Editing an antibody against an archaeal MoaD family protein

The target is a MoaD family protein from a Nitrososphaeria archaeon: MGIRVKLYSRLKEIAGKDEIILNQVPRNVGELIESISRTFGEEFRKAVYQEERLRDNLMILVNGHSIKLLKGIETPLTEDDNVSIDVIDLVEIIGGG

The starting antibody Fv, numbered sequentially along each chain, is: VH: QVQLQESGPGLVAPSQSLSITCTVSGFSLTSSLINWVRQPPGKGLEWLGMIFSRGGTAYNSALKSRLSISKDNSKSQVFLKMNSLHTDDTARYYCAREVSPGGLYWGQGTTLTVSS VL: DIVLTQSPASLSASVGETVTITCRASGNADGKLAWYQQKQGKSPQLLVYSASKLADGVPSRFSGSGSGTQYSLKINSLQPEDFGSYYCQHFYPDDITFGGGTKLEIK

Predicted complex (target, then binder):
Amino acid sequence: MGIRVKLYSRLKEIAGKDEIILNQVPRNVGELIESISRTFGEEFRKAVYQEERLRDNLMILVNGHSIKLLKGIETPLTEDDNVSIDVIDLVEIIGGG
Amino acid sequence: QVQLQESGPGLVAPSQSLSITCTVSGFSLTSSLINWVRQPPGKGLEWLGMIFSRGGTAYNSALKSRLSISKDNSKSQVFLKMNSLHTDDTARYYCAREVSPGGLYWGQGTTLTVSS
Amino acid sequence: DIVLTQSPASLSASVGETVTITCRASGNADGKLAWYQQKQGKSPQLLVYSASKLADGVPSRFSGSGSGTQYSLKINSLQPEDFGSYYCQHFYPDDITFGGGTKLEIK
């Protein structure tokens, strides 16, 4: 029971794992990211935040849906939700096409 | 210069509620995580819960139904409330700031005695 | 939930000795482990974080090591001020767990 979080690209490398299961359900995506960032330290925090705001090159999906199409960091979470967090570089996006 | 100071009622009867205030200085609650931990006399440390910089909370699952943590960023205060007290809740209560990955800097603590 | 088992529960040693305290995690703690010293009547003080990193101002006679499920705190050449209780602590994104403690007493 909880939230399943999948990490990709350099977030996976920084964390040293590709999946985290939270024991408690955060109220929203913003609180989820804060709790995970405390765990993996400054390198992770720098990868996801700039000046206390999430970086524009993050792709965060809740149950397959981008939070940019939902309520952003205020997107609510419920038990058994799946969240994926990826960092998308412009070169990677262009090259991956 | 970083300080955390707990203040509470000292003595409370069983079945009543506890309210403890952690007053902080030298840092901002808008960028810091605060934990609450207690220590019964002669025993070990027990984590109670935390409040994140954005206001979210997480609690010890065994105590979650009785705990509430909140804060007032403008007053630099964090509050711990615990309902339905038992004599087993007698302990020293600490607030602590996370100052490294998972590492804590502790206040001096305040003693709560739960007794008739 | 990860459970931390510290051993020994208590230990007697003389000034100048080297001691090791262990902390066993019930599952992979992934190096997310800290150590605290608590002297009688005082608050805990951070010694080690991230398994092996010394907190600011902590003497180099303290060292932490370990990975996975096995962690240790080593104190070289004990000083009179080192006697007290020691706790390991693991953290997860949304919780914190403490070991049961080790009381280090002067012999």
């Amino acid at each position: 029971m909880g939230i399943r979080v999948k990490l990709y690209s350099r977030l996976k490398e920084i964390a040293g794992k590709d999946e985290i299961i939270l024991n408690q359900v955060p109220r929203n995506v913003g609180e989820l990211i804060e709790s995970i960032s405390r765990t993996f330290g400054e390198e992770f925090r720098k990868a996801v935040y700039q000046e206390e705001r999430l970086r524009d090159n993050l792709m965060i999906l809740v149950n397959g849906h981008s939070i940019k199409l939902l309520k952003g960091i205020e997107t609510p979470l419920t038990e058994d939700d799946n969240v994926s967090i990826d960092v998308i570089d412009l070169v990677e996006i262009i090259g991956g096409g | 210069q970083v300080q955390l100071q707990e203040s509470g009622p000292g003595l409370v009867a069983p079945s009543q509620s506890l309210s403890i205030t952690c007053t902080v200085s030298g840092f901002s609650l808008t960028s810091s995580l605060i934990n609450w931990v207690r220590q019964p006399p002669g025993k070990g440390l027990e984590w109670l819960g935390m409040i994140f910089s954005r206001g979210g909370t997480a609690y010890n699952s065994a105590l979650k139904s009785r705990l509430s943590i909140s804060k007032d960023n403008s007053k630099s205060q964090v509050f711990l409330k615990m309902n339905s007290l038992h004599t087993d809740d007698t302990a020293r209560y600490y607030c602590a700031r996370e100052v490294s990955p998972g590492g804590l800097y502790w206040g001096q603590g305040t003693t709560l005695t739960v007794s008739s | 939930d990860i459970v931390l088992t510290q051993s020994p529960a208590s230990l007697s040693a003389s000034v100048g000795e080297t001691v090791t305290i262990t902390c066993r995690a019930s599952g992979n703690a992934d190096g997310k482990l800290a150590w605290y010293q608590q002297k009688q009547g005082k608050s805990p003080q951070l010694l080690v974080y991230s398994a092996s990193k010394l907190a600011d101002g902590v003497p180099s006679r303290f060292s932490g090591s370990g990975s996975g499920t096995q962690y240790s705190l080593k104190i070289n050449s004990l000083q009179p001020e080192d006697f007290g209780s020691y706790y390991c602590q693991h953290f997860y994104p949304d919780d914190i767990t403490f070991g049961g403690g080790t009381k280090l007493e002067i012999k």

None of these binders was made or tested; all structures and binding effects are predictions.

The first design makes heavy-chain edits P101L and G102S in CDR-H3. P101 only grazes target R38, and G102 has no lasting contact. Following these edits, the target is predicted to be bound better than by the starting antibody, so this design becomes the reference. L101 lies against target T39 and G41, while S102 still makes no stable contact. The leucine's longer reach may explain the gain, though neither edit is tried alone.

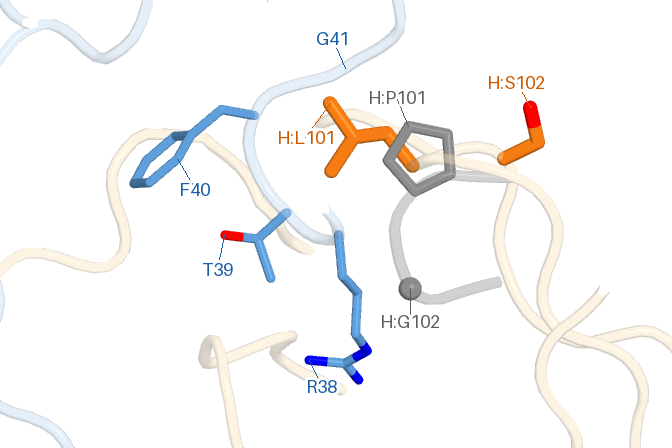
Heavy-chain P101L and G102S near target R38, T39, F40 and G41, with old side chains gray, new ones orange and target residues blue. The close-ups each come from a single predicted structure, whose polar contacts are dashed; the text goes by what most predictions agree on, which may be fewer bonds.

The next design pairs heavy-chain F52S with light-chain D94N. F52 rests against target E34, S35 and R38, and D94 hydrogen-bonds to the backbone of target N23 and Q24. The model says the pair greatly weakens the interface, and the reference stands. No reliable binding position emerges. Losing a hydrophobic ring or a charged hydrogen-bond acceptor could each be responsible.

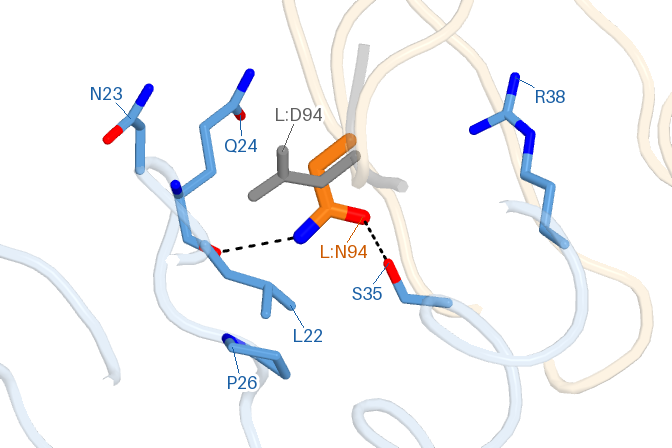
Light-chain D94N beside target L22, N23 and Q24.

Light-chain P93A and D95P change CDR-L3. P93 sits against target L22 and T39, with its backbone hydrogen-bonded to R38, while D95 just brushes N23 and R38. By the model's reckoning, this variant is a much weaker binder than the reference. A93 hardly reaches the target, P95 has no stable contact, and the loop's backbone bonds to target R38 disappear. Proline restricts the backbone, so relocating it probably reshapes the loop.

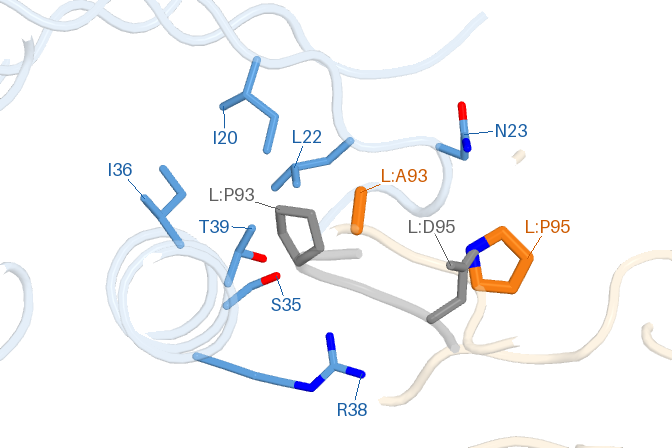
Light-chain P93A and D95P near target L22, N23, R38 and T39.

Next come heavy-chain L33Y and F52L. L33 touches target R38, and F52 covers E34, S35 and R38. With these edits, the target is expected to be bound better than by the reference, and both are carried forward. Y33 spans target E34 and R38, while L52 keeps E34 and S35. The aromatic ring in effect changes places, and may fit better against these long helix side chains from its new position.

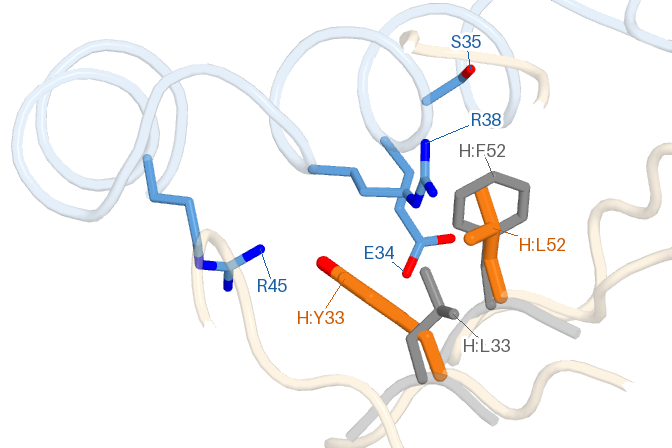
Heavy-chain L33Y and F52L beside target E34, S35 and R38.

Heavy-chain M50N arrives with light-chain P93T, D94N and D95T. M50 leans on target R38, P93 contacts L22, R38 and T39, D94 holds the L22 to Q24 loop, and D95 is marginal. The model has these edits weakening the interface severely, so they are dropped. N50 scarcely reaches target R38, T93 trades packing against T39 for a backbone bond, and N94 retains only a bond to the Q24 backbone. T95 remains marginal. The cost plausibly comes from several loosened contacts.

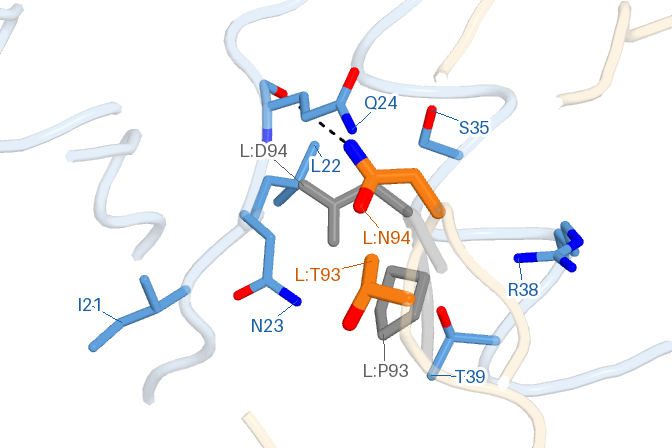
Light-chain P93T and D94N near target L22, N23, Q24, R38 and T39.

Another design combines heavy-chain S53D and light-chain F91L. S53 hydrogen-bonds to target E34 through both side chain and backbone, and F91 skims R38 and T39. This variant is computed to be a far weaker binder than the reference. L91 makes fuller contact with target R38 and T39, and D53 finds a salt bridge with target R45. But D53 also loses the bonds to E34 and puts a negative charge beside it, which likely outweighs those gains.

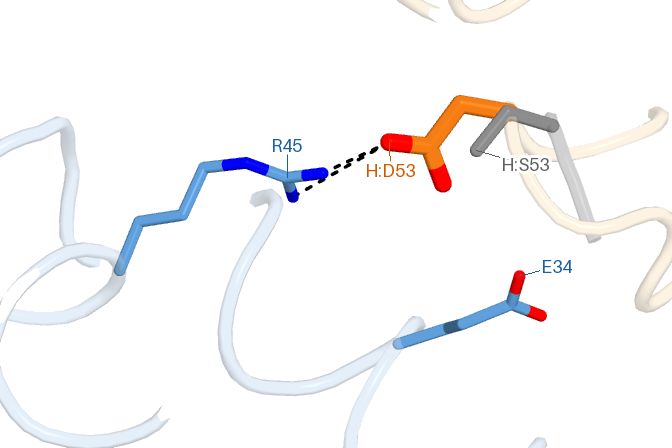
Heavy-chain S53D with target E34 and R45.

Light-chain Y92S and D95S put serines into CDR-L3. Y92 touches and hydrogen-bonds to target I21, and its backbone binds R38; D95 makes only glancing contact with N23 and R38. After these edits, the target is predicted to be bound better, making this the new reference. S92 gives up I21 but keeps the bond to target R38, and the backbone of S95 now binds R38 too. Light-chain K32 gains a bond to the target T39 backbone. Small side chains may let the loop settle around the arginine.

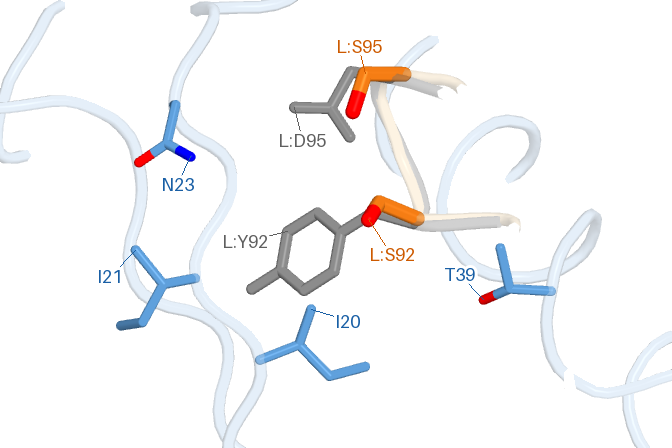
Light-chain Y92S and D95S near target I20, I21, N23 and T39.

Heavy-chain L52R is tried with light-chain P93R, S95W and I96E. L52 touches target E34 and S35, and P93 sits against L22 and T39. The backbones of P93 and S95 bind target R38, which I96 only grazes. The model says the set badly weakens the interface, and it cannot place the antibody with confidence. Added bulk and charge near target R38 may be too much to accommodate, but no single edit can be blamed.

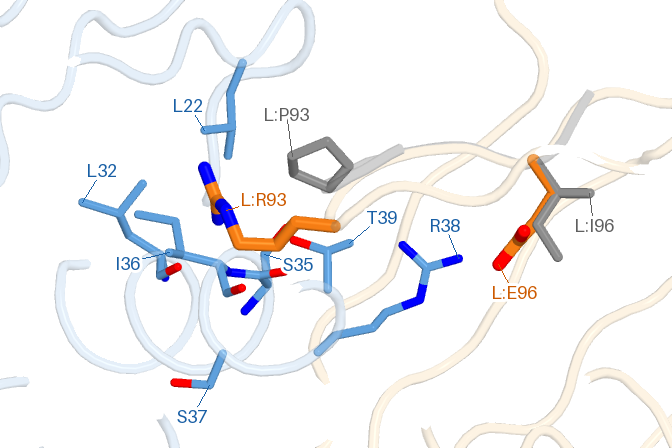
Light-chain P93R and I96E, overlaid on the earlier design's pose, near target L22, S35, R38 and T39.

The following design makes heavy-chain V99L and light-chain F91V. V99 has no lasting target contact, and F91 lightly touches target R38 and T39. By the model's reckoning, it is about as good a binder as the reference, which stays in place. L99 and V91 are as peripheral as their predecessors, so these positions seem tolerant of such hydrophobic swaps.

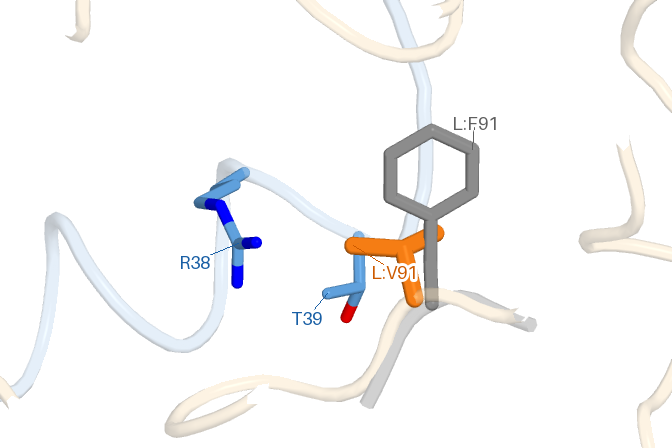
Light-chain F91V beside target R38 and T39.

Heavy-chain G56A comes with light-chain P93L. G56 brushes target E31, while P93 lies against L22 and T39 and bonds through its backbone to S35 and R38. Following these edits, the target is expected to be bound much worse than by the reference. A56 gains contact with target E31 and E34, and L93 reaches I20, but heavy-chain Y33, L52 and E98 each lose some packing against the helix. The contacts alone do not explain so large a drop; losing proline's rigidity may contribute.

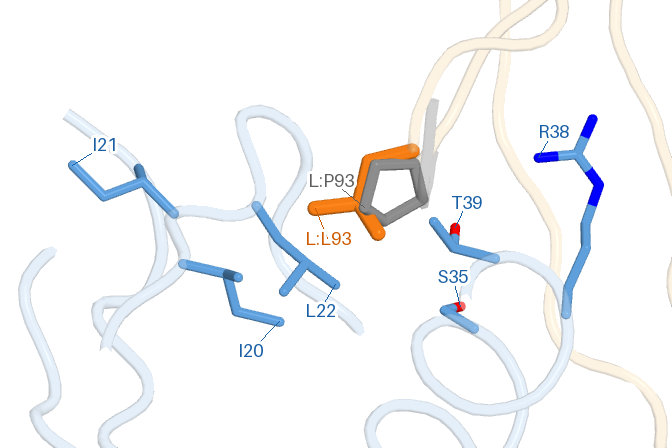
Light-chain P93L among target I20, L22, S35, R38 and T39.

The heavy chain then takes Y33L, L52S, R54S and L101P. Y33 and L52 cover target E34, S35 and R38, R54 binds E34 and the E52 backbone, and L101 lies along T39 to G41. The model predicts a greatly weakened interface, with no dependable docking arrangement, and the reference is kept. Every edit shrinks a contacting side chain, probably leaving too little surface against the helix.

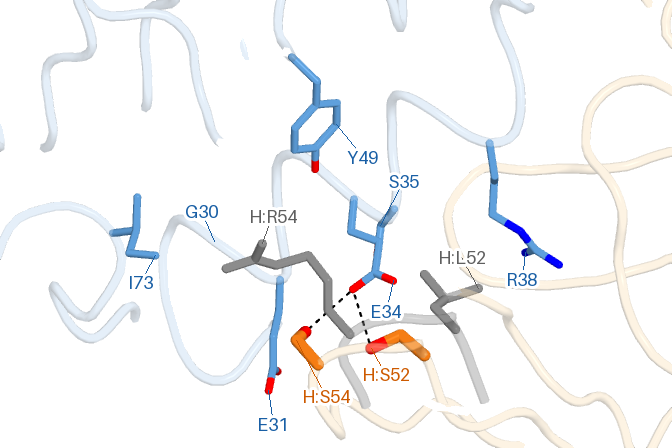
Heavy-chain R54S and L52S near target G30, E31, E34, S35 and R38.

Heavy-chain S53V and light-chain D94P alter polar contacts. S53 hydrogen-bonds to target E34, and D94 to N23 and Q24. The variant is modelled as a far weaker binder than the reference. V53 keeps only its backbone bond to target E34. P94 touches target Q24 and bonds to R38, but loses the bonds to N23 and Q24, while light-chain S92 lets go of R38. Neither new side chain can hydrogen-bond, which likely matters at these polar sites.

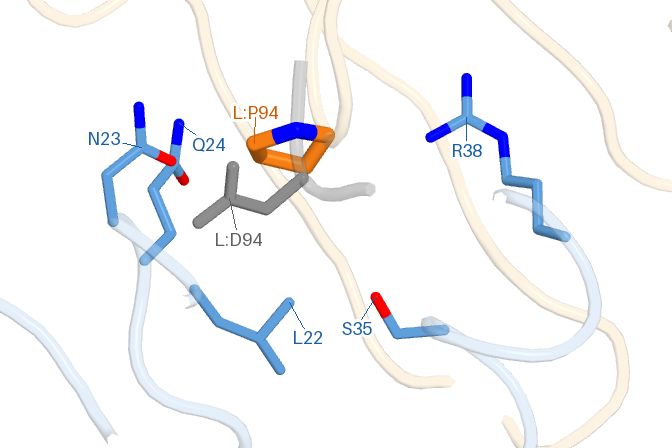
Light-chain D94P beside target N23, Q24 and R38.

Next are heavy-chain R54N and light-chain D94T. R54 contacts target E34 and the E52 backbone, while the D94 side chain binds the backbone of N23 and Q24. With this pair, the target is predicted to be bound worse than by the reference. N54 still touches target E34 but now bonds to the G30 backbone instead. T94 keeps its own backbone bond to target Q24 and loses the side-chain bonds, suggesting that aspartate suits this loop better, although R54N may share the cost.

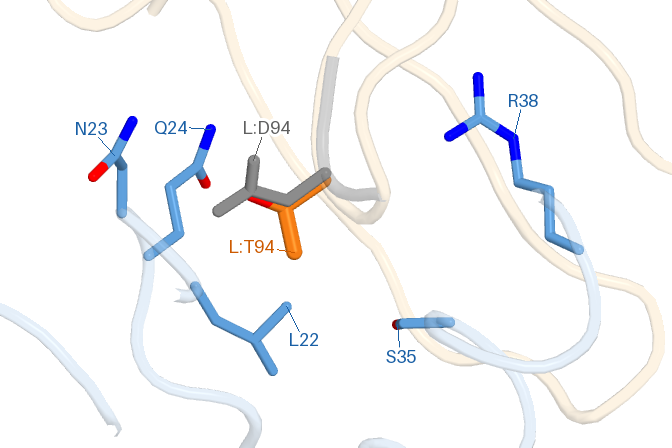
Light-chain D94T beside target L22, N23 and Q24.

Light-chain P93D and I96W return to CDR-L3. P93 nestles against target L22 and T39, and I96 is at the edge of R38. The model says they weaken the interface drastically, leaving no trustworthy complex, so neither is kept. A carboxylate is probably a poor neighbour for target L22, and tryptophan may crowd the loop.

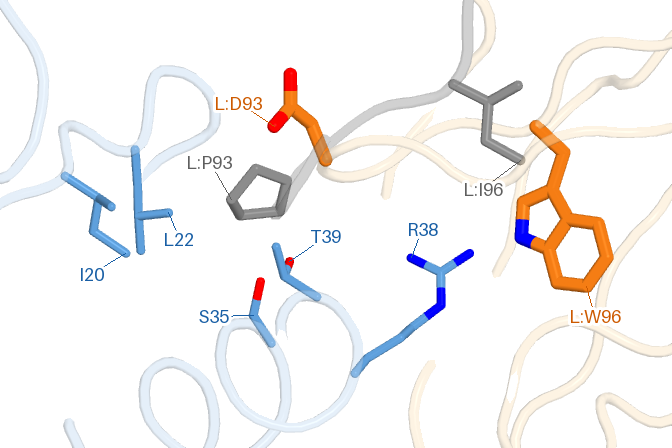
Light-chain P93D and I96W near target L22, S35, R38 and T39.

Heavy-chain V99L, S102G and G103I are combined with light-chain F91V. None of these heavy-chain residues has a stable target contact, and F91 only skims target R38 and T39. By the model's reckoning, this variant is a stronger binder than the reference and replaces it. The edited residues gain no contacts, but heavy-chain L52 now reaches target R38, heavy-chain R54 touches G30, and light-chain P93 touches S35. Since V99L and F91V made little difference earlier, adding S102G and G103I seems to tip the balance, perhaps by reshaping CDR-H3.

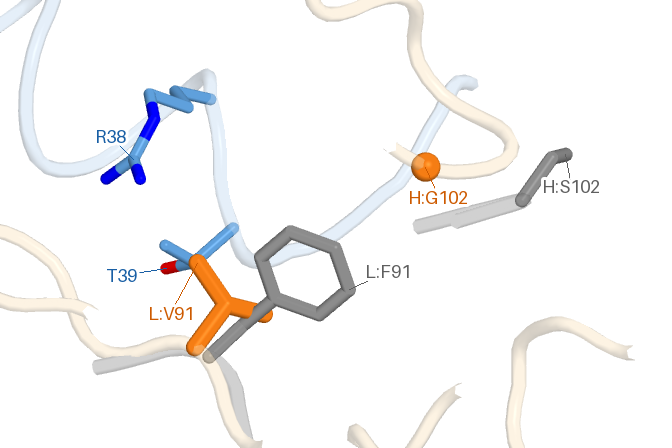
Light-chain F91V and heavy-chain S102G near target R38 and T39.

That design is the best overall, with a confidently modelled interface and far better predicted binding than the start. It carries heavy-chain L33Y, F52L, V99L, P101L and G103I, and light-chain F91V, Y92S and D95S.

Its sequence is: VH: QVQLQESGPGLVAPSQSLSITCTVSGFSLTSSYINWVRQPPGKGLEWLGMILSRGGTAYNSALKSRLSISKDNSKSQVFLKMNSLHTDDTARYYCARELSLGILYWGQGTTLTVSS VL: DIVLTQSPASLSASVGETVTITCRASGNADGKLAWYQQKQGKSPQLLVYSASKLADGVPSRFSGSGSGTQYSLKINSLQPEDFGSYYCQHVSPDSITFGGGTKLEIK

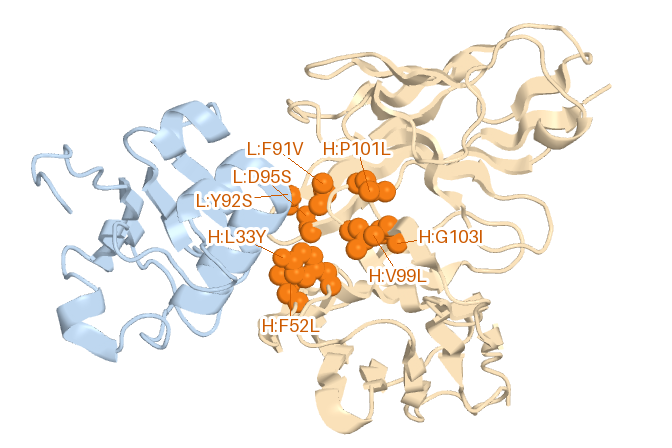
The final complex, with the target pale blue, the binder pale orange and side chains that differ from the start shown as orange spheres.

The predictions favor a binder that surrounds target R38. Heavy-chain E98 supplies a salt bridge, heavy-chain Y33, M50 and L52 provide aromatic and hydrophobic packing, and the CDR-L3 backbone adds hydrogen bonds, with serines favored at light-chain 92 and 95. Target E34 is well served by the hydroxyl of heavy-chain S53 and the long side chain of heavy-chain R54, and target T39 and F40 by light-chain K32.

They also favor proline at light-chain 93, against target L22 and T39, and aspartate at light-chain 94, facing the N23 and Q24 backbone. Every design replacing either is predicted to bind worse, though always alongside other edits. The changes to avoid appear to be a negative charge beside target E34, a polar or charged residue at heavy-chain 52, and extra bulk or a relocated proline in CDR-L3.